# A minibinder against an ECF sigma factor

Let's begin with a tyrosine. It sits on a helix of our target, a bacterial RNA polymerase sigma-70 factor of the ECF subfamily, and offers a partner both an aromatic face and a hydroxyl group.

Here is the target: MFEPERLYDLYFDTVYKVCFLYMKNPEDTKDMVQETFYQMLHKPFNYESDEKTKAWLIVCASNICKNNLKKWWKKQTVSYDEEIGNQVEMSTTDDYANDVYQSVMALEEKYSIPIYLYYYEGYSTIEIAKMLNSKPSTIQTRLAKAREILKMELE

And here is our starting design, a 63-residue helical minibinder: MSEREERRIERDVRFVSRFADDISGGLSEEELRELREELVRIFRRPGVDPKDVFRYYVRRYSR

Structure prediction before any mutation:
């Protein structure tokens, strides 16, 4: 059923994990999560199922993060904010230390997002390609590269 | 055990088992079932570090 509070509680962790893979720090991640759920409440949204809502939220979060990174790049000279964020990020990373997700967090988002969606959320490469506006062959190649990187890091 | 923790365990089992399947070149349905059952038992143990479990199974299936 479409009950915003229930959907927020159900999918907050998923949306947070997707946003963190893009933003790499807790403060920006929280902002992106808030924007994602704001759009769910305020855009025309036809609830069909919890599973379709999850996919919609992942796509929405991804687009919000990508747009923010474009805007951030245009505005920013590289600054001291990243040094401060790195210290805080270590503390927040401990909040997610109890799952396999932490192994994925260090990868670039072009690898970490497909790995997360495929292995952690269980989407197919065809589904991921559709969600990310990409080709299945591109997703397959990125997954293969990501597997190699993770294997090297864990040996 | 809470529903939240059960969902987390299910996701970790899915991640490790699918990853092992892919890097091994493919496990049989029986091997996958046995691996998933084994992983459920491991992830339910108190004090288990999921990163160590993932590392162990990556090493086990990489060759």
């Amino acid at each position: 059923m479409f009950e915003p509070e229930r959907l927020y509680d159900l999918y907050f962790d998923t949306v947070y994990k997707v946003c963190f893979l893009y933003m790499k720090n807790p403060e920006d991640t929280k902002d992106m999560v808030q924007e994602t759920f704001y759009q769910m409440l305020h855009k025309p949204f036809n609830y069909e199922s919890d599973e379709k809502t999850k996919a919609w939220l992942i796509v929405c979060a991804s687009n919000i993060c990508k747009n923010n990174l474009k805007k951030w790049w245009k505005k920013q000279t590289v600054s001291y904010d990243e040094e401060i964020g790195n210290q805080v990020e270590m503390s927040t990373t401990d909040d997610y230390a109890n799952d396999v997700y932490q192994s994925v967090m260090a990868l670039e988002e072009k690898y970490s997002i497909p790995i997360y969606l495929y292995y952690y959320e269980g989407y197919s490469t065809i589904e991921i390609a559709k969600m990310l506006n990409s080709k299945p062959s591109t997703i397959q190649t990125r997954l293969a590269k990501a597997r190699e990187i993770l294997k090297m890091e864990l040996e | 055990m809470s529903e939240r923790e059960e969902r987390r365990i299910e996701r970790d089992v899915r991640f490790v088992s699918r990853f092992a399947d892919d890097i091994s070149g493919g496990l049989s349905e029986e091997e996958l079932r046995e691996l998933r059952e084994e992983l459920v038992r491991i992830f339910r143990r108190p004090g288990v570090d999921p990163k160590d479990v993932f590392r162990y199974y990556v090493r086990r299936y990489s060759r």

That tyrosine is the target's Y119. The binder's first helix runs past it and its neighbors Y118 and Y120, while the third helix reaches from the target loop around N98 to L154. Target V100 lies between them. Every structure and outcome you'll meet comes from a prediction model, with no experiment behind it. Each trial makes one replacement in the binder and is compared with the current lead.

## Trial 1: D12N

We start with D12N, and computed binding goes up. In the first helix, the aspartate lies against target D99 and V100 and hydrogen-bonds to the V100 backbone. Asparagine keeps all that and adds a bond to the backbone of target N98. The amide can donate hydrogen bonds and removes a negative charge beside D99, which plausibly explains the gain, although contacts shift elsewhere too. We carry D12N forward.

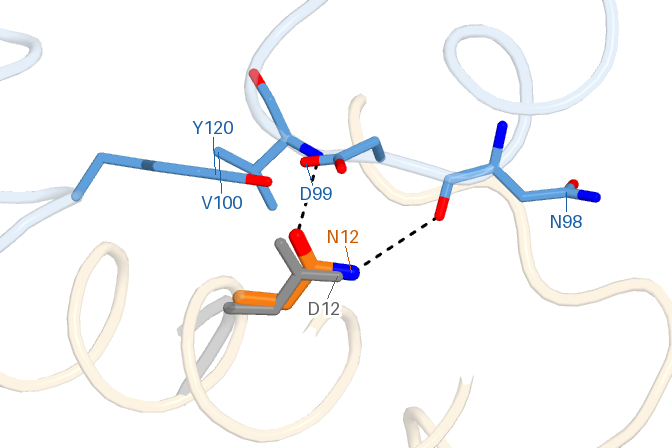
D12N beside target N98, D99, V100 and Y120, with the old side chain gray, the new one orange and target residues blue. Dashes in these pictures mark polar contacts in a single prediction; the text counts only contacts that most of the models share.

## Trial 2: F19L

F19L scores far below the current lead. This first-helix phenylalanine rests against target Y119, R147, L150 and K151. With leucine, the model cannot place the binder reliably, so we have no new contacts to inspect. Leucine is still hydrophobic, but may be too small to span that surface.

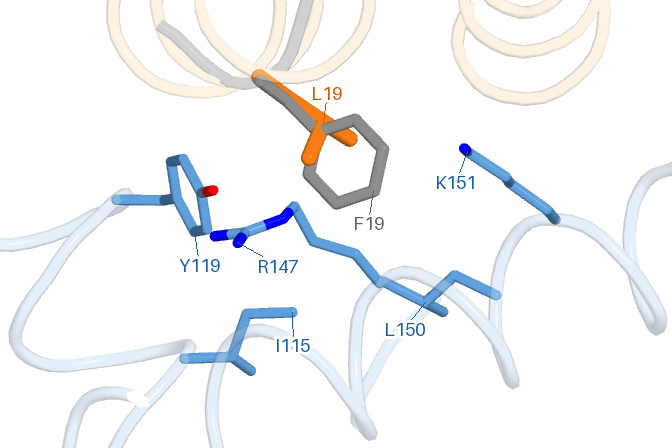
F19L with target I115, Y119, R147, L150 and K151.

## Trial 3: F15D

One turn earlier, F15D is predicted to be strongly deleterious. The phenylalanine nestles among target V100, V104, I115, Y119 and Y120, and its backbone hydrogen-bonds to that of Y119. Aspartate yields no trustworthy complex. Presumably a short, charged side chain is a poor occupant for so hydrophobic a pocket.

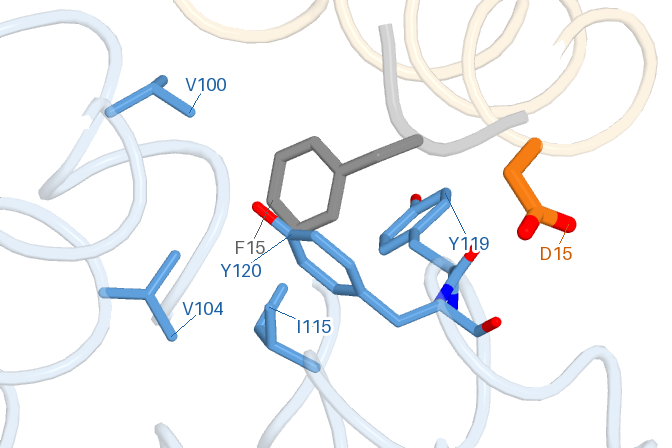
F15D among target V100, V104, I115, Y119 and Y120.

## Trial 4: R11H

R11H outperforms the current lead in silico. The arginine, also in the first helix, touches target Y120 and forms a salt bridge with E121, but sits near the positive charge of target K54. Histidine keeps only the Y120 contact, and binder R4 loses a salt bridge to target D95. Relief from repulsion may outweigh those losses, though that is an inference. The lead is now R11H/D12N.

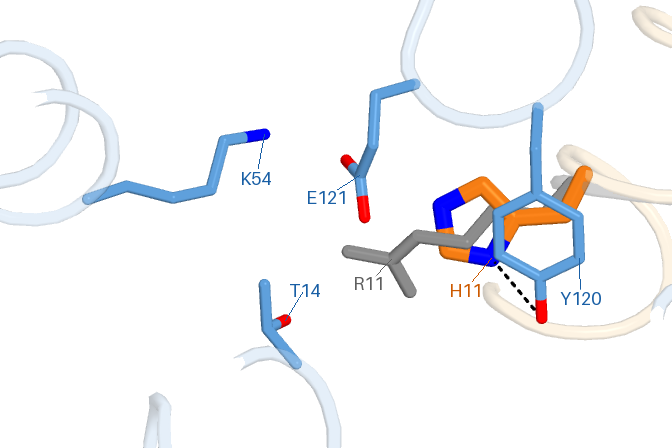
R11H near target T14, K54, Y120 and E121.

## Trial 5: R8Y

With R8Y, predicted binding is much weaker. Here the first helix meets the target loop, with arginine lying along N98 and D99. Tyrosine retains only N98. Notice the neighbors: binder N12 loses its bond to the N98 backbone, and binder P50 loses touch with target A97. A bulky ring seems to disturb the fit around this loop.

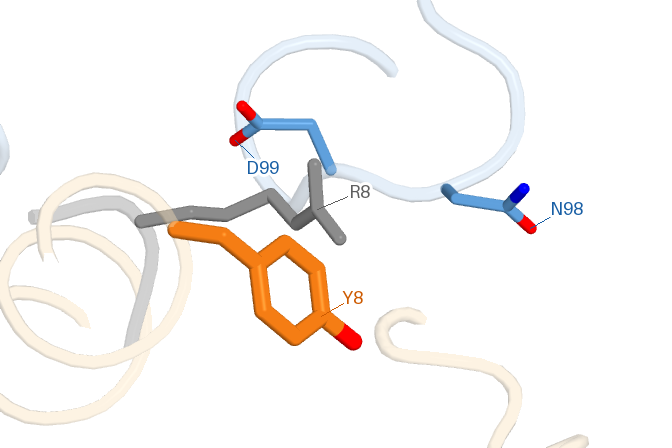
R8Y beside target N98 and D99.

## Trial 6: F19L

F19L returns, now in the R11H/D12N background, and computed binding falls sharply. This time we can see the contacts. Leucine still reaches target Y119 and R147, but loses the L150 and K151 contacts that phenylalanine makes. Binder F43 picks up target V100, evidently without compensating. This supports the idea that the position needs the ring's breadth.

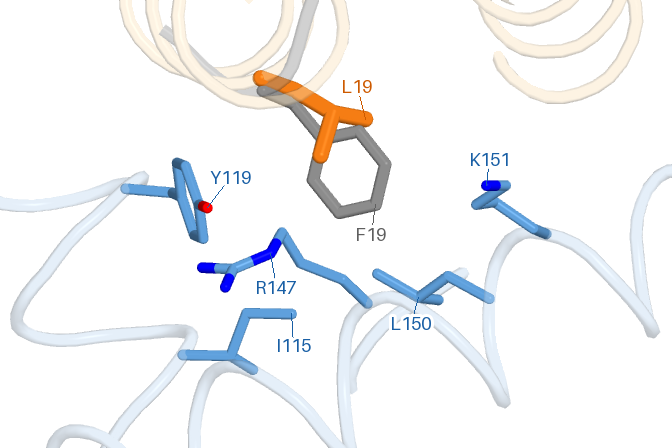
F19L with target I115, Y119, R147, L150 and K151.

## Trial 7: P50Q

Over in the third helix, P50Q underperforms by a wide margin in silico. Proline fits against target A97, N98, D99 and V100, whereas glutamine touches only D99. Binder F54 also loses contact with target L150. The longer side chain probably finds too little room against the loop.

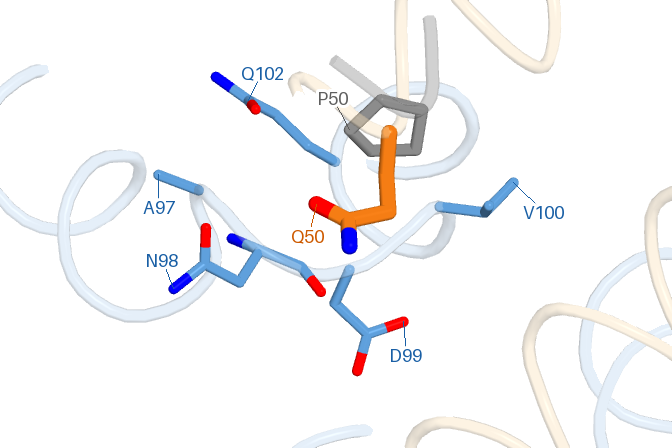
P50Q near target A97, N98, D99, V100 and Q102.

## Trial 8: R18K

R18K is predicted to be neutral. This first-helix arginine lies against target Y118 and Y119 and hydrogen-bonds to the backbones of Y118 and G122. Lysine keeps the tyrosine contacts but loses those bonds, and the backbone bond between binder F15 and target Y119 disappears too. Perhaps a long, positive side chain against the rings is enough. We keep arginine.

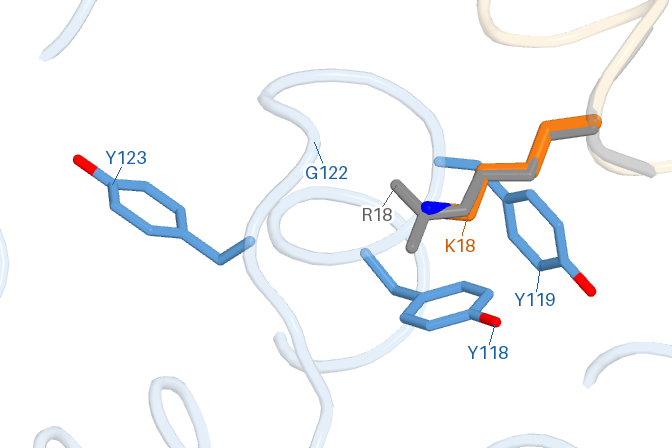
R18K with target Y118, Y119, G122 and Y123.

## Trial 9: R55F

Computed binding goes down steeply with R55F. From the third helix, arginine both touches target L154 and hydrogen-bonds to its backbone. Phenylalanine keeps the touch, but its ring cannot supply that bond. Binder F54 and V58 also lose contact with target S103 and K151, respectively, so the cost may reflect a poorer seating of the whole helix.

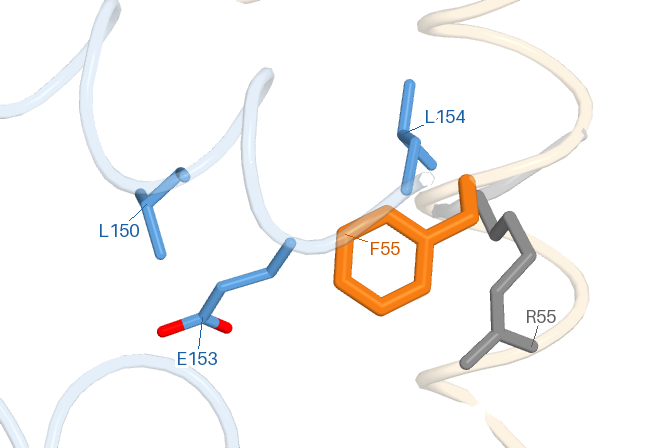
R55F near target L150, E153 and L154.

## Trial 10: P50A

P50A scores far above the current lead. Where proline simply rests against the target loop, alanine keeps the N98, D99 and V100 contacts and forms a backbone-to-backbone hydrogen bond with A97. Binder R59 also gains contact with target E155.

Why might that be? Proline has no backbone NH to donate, and alanine does. Glutamine has one too, so the likely advantage is that NH combined with a side chain small enough to sit close. The lead becomes R11H/D12N/P50A.

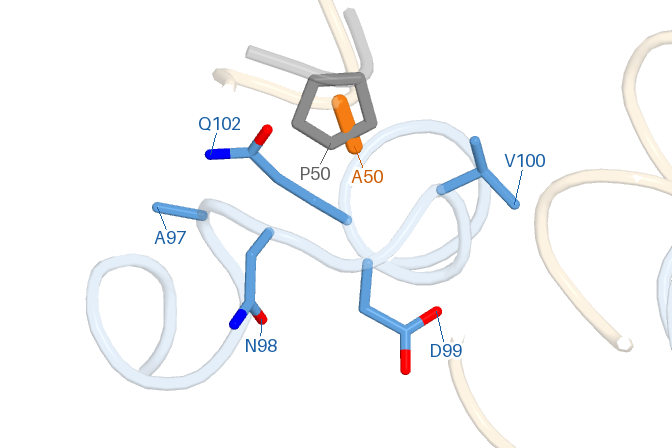
P50A near target A97, N98, D99, V100 and Q102.

## Trial 11: D22M

D22M is predicted to be highly deleterious. This first-helix aspartate lies against target Y119, hydrogen-bonds to it and forms a salt bridge with R147. Methionine cannot reproduce that polar pairing. The binder adopts a different pose, in which the new residue merely grazes target H42, suggesting that the aspartate helps fix the orientation.

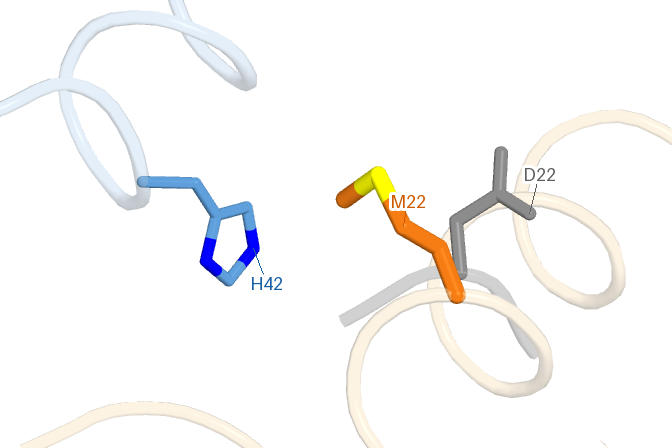
D22M near target H42, with the old binder laid onto the new pose.

## Trial 12: R59Q

R59Q leaves computed binding essentially unchanged. Near the end of the third helix, arginine hydrogen-bonds to the backbone of target L154 and touches E155. Glutamine makes no lasting contact with the target, so these peripheral interactions appear to contribute little. Arginine stays.

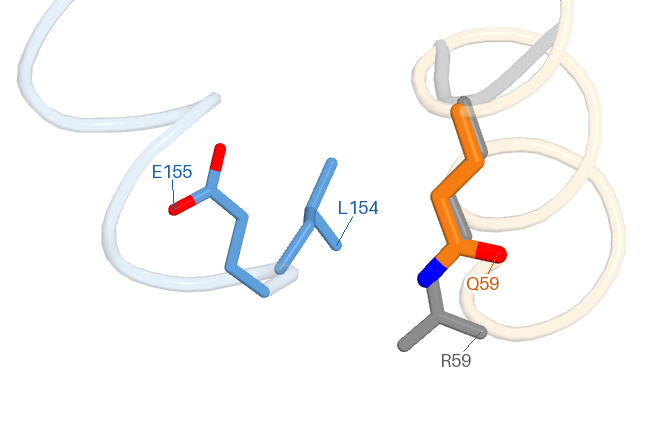
R59Q beside target L154 and E155.

## Trial 13: R8Q

R8Q scores level with the current lead. Arginine here touches target N98 and D99 and bonds to the N98 backbone. Glutamine stays against D99 and instead hydrogen-bonds to D99 and Y120. Set beside the tyrosine result, this suggests that a flexible polar side chain matters more than positive charge. The lead is unchanged.

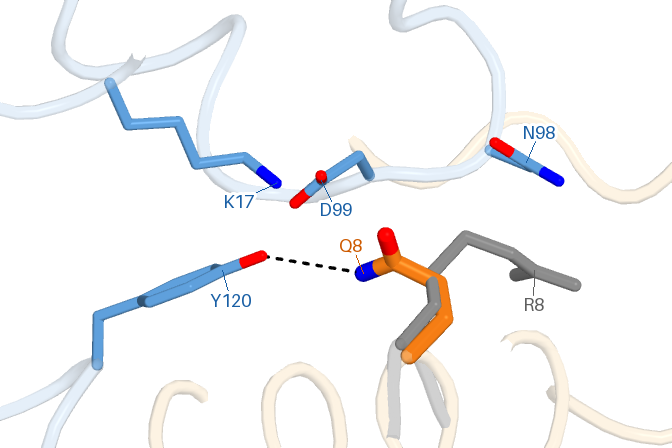
R8Q with target K17, N98, D99 and Y120.

## Trial 14: F54Y

Predicted binding is weaker with F54Y. This third-helix phenylalanine contacts target S103, L150 and L154, and tyrosine keeps only S103. Binder V58 and R59 also lose their contacts with target K151 and E155, respectively. The added hydroxyl probably suits the leucine surface poorly and nudges the ring away.

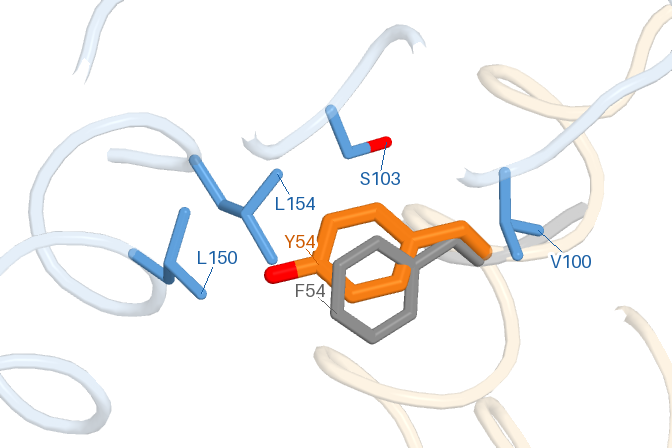
F54Y among target V100, S103, L150 and L154.

## Trial 15: R59Y

R59Y performs about as well as the current lead in silico. Tyrosine gives up arginine's interactions with target L154 and E155 and finds no stable substitute, while binder F54 loses target L150. As with glutamine, the position looks tolerant, and we adopt nothing.

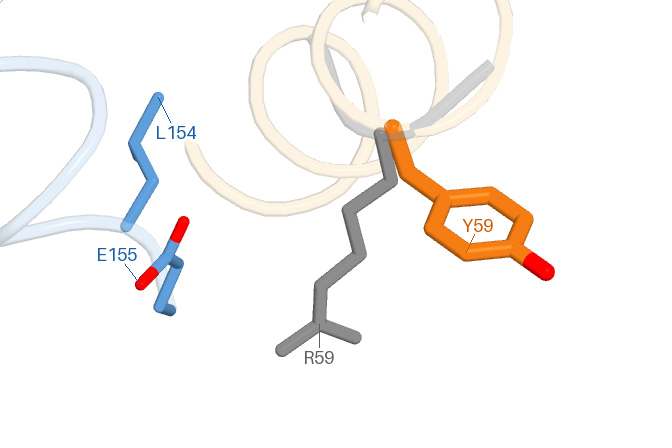
R59Y beside target L154 and E155.

## Trial 16: K51V

For K51V, the predicted effect is neutral. The third-helix lysine touches target Q102 and L154. The shorter valine reaches only Q102, and binder R59 loses target E155. Neither lysine's length nor its charge seems essential, but with no gain we retain it.

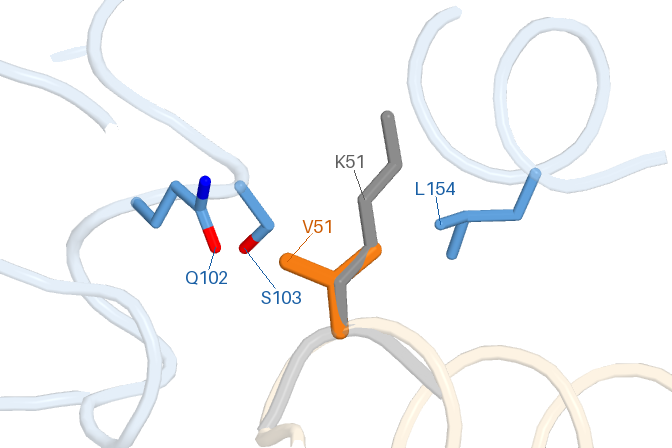
K51V near target Q102, S103 and L154.

## Trial 17: F15H

F15H scores far below the current lead. Phenylalanine sits among target V100, V104, Y119 and Y120, and with histidine the model settles on no dependable arrangement. Histidine is aromatic, but smaller and more polar. Together with aspartate, it suggests that this pocket needs hydrophobic bulk.

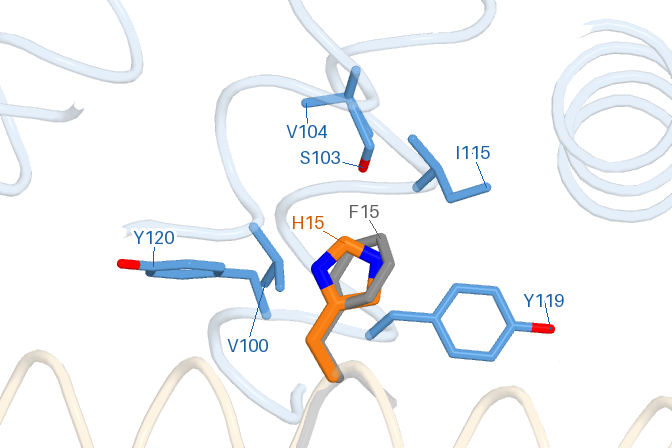
F15H among target V100, S103, V104, I115, Y119 and Y120.

## R11H/D12N/P50A and what the target wants

The best design overall is R11H/D12N/P50A, which scores far above the start and has a confidently predicted interface.

Here is its sequence: MSEREERRIEHNVRFVSRFADDISGGLSEEELRELREELVRIFRRPGVDAKDVFRYYVRRYSR

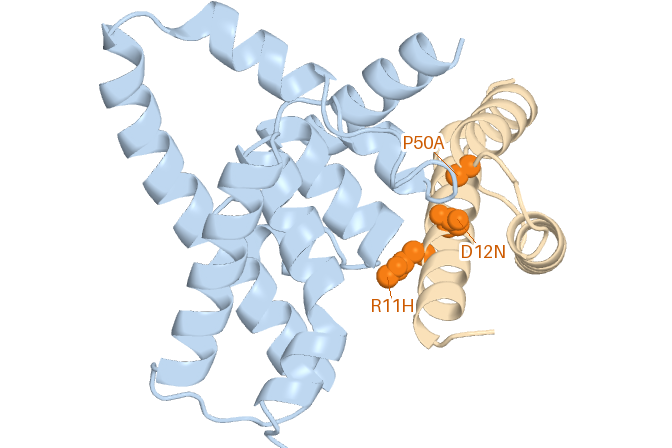
The whole final complex, with the target pale blue, the binder pale orange and side chains that differ from the start as orange spheres.

So what do the predictions favor? Around target Y119, they favor phenylalanines at binder positions 15 and 19, plus an aspartate at 22 to engage Y119 and R147. Against target L150 and L154, they favor another phenylalanine at 54, and an arginine at 55 that can bond to the backbone.

At the target loop from A97 to V100, they favor a close fit with backbone hydrogen bonds: alanine at binder position 50 and a neutral amide at 12. Position 8 accepts arginine or glutamine, and histidine is preferred to arginine at 11, beside target Y120. There is more freedom at 18, 51 and 59, where the replacements tried change little.

What should you avoid? The predictions disfavor polar residues at 15, a smaller side chain at 19, an added hydroxyl at 54 and a long side chain at 50. They also disfavor trading the polar residues at 8, 22 and 55 for aromatic or hydrophobic ones, at least those tried here.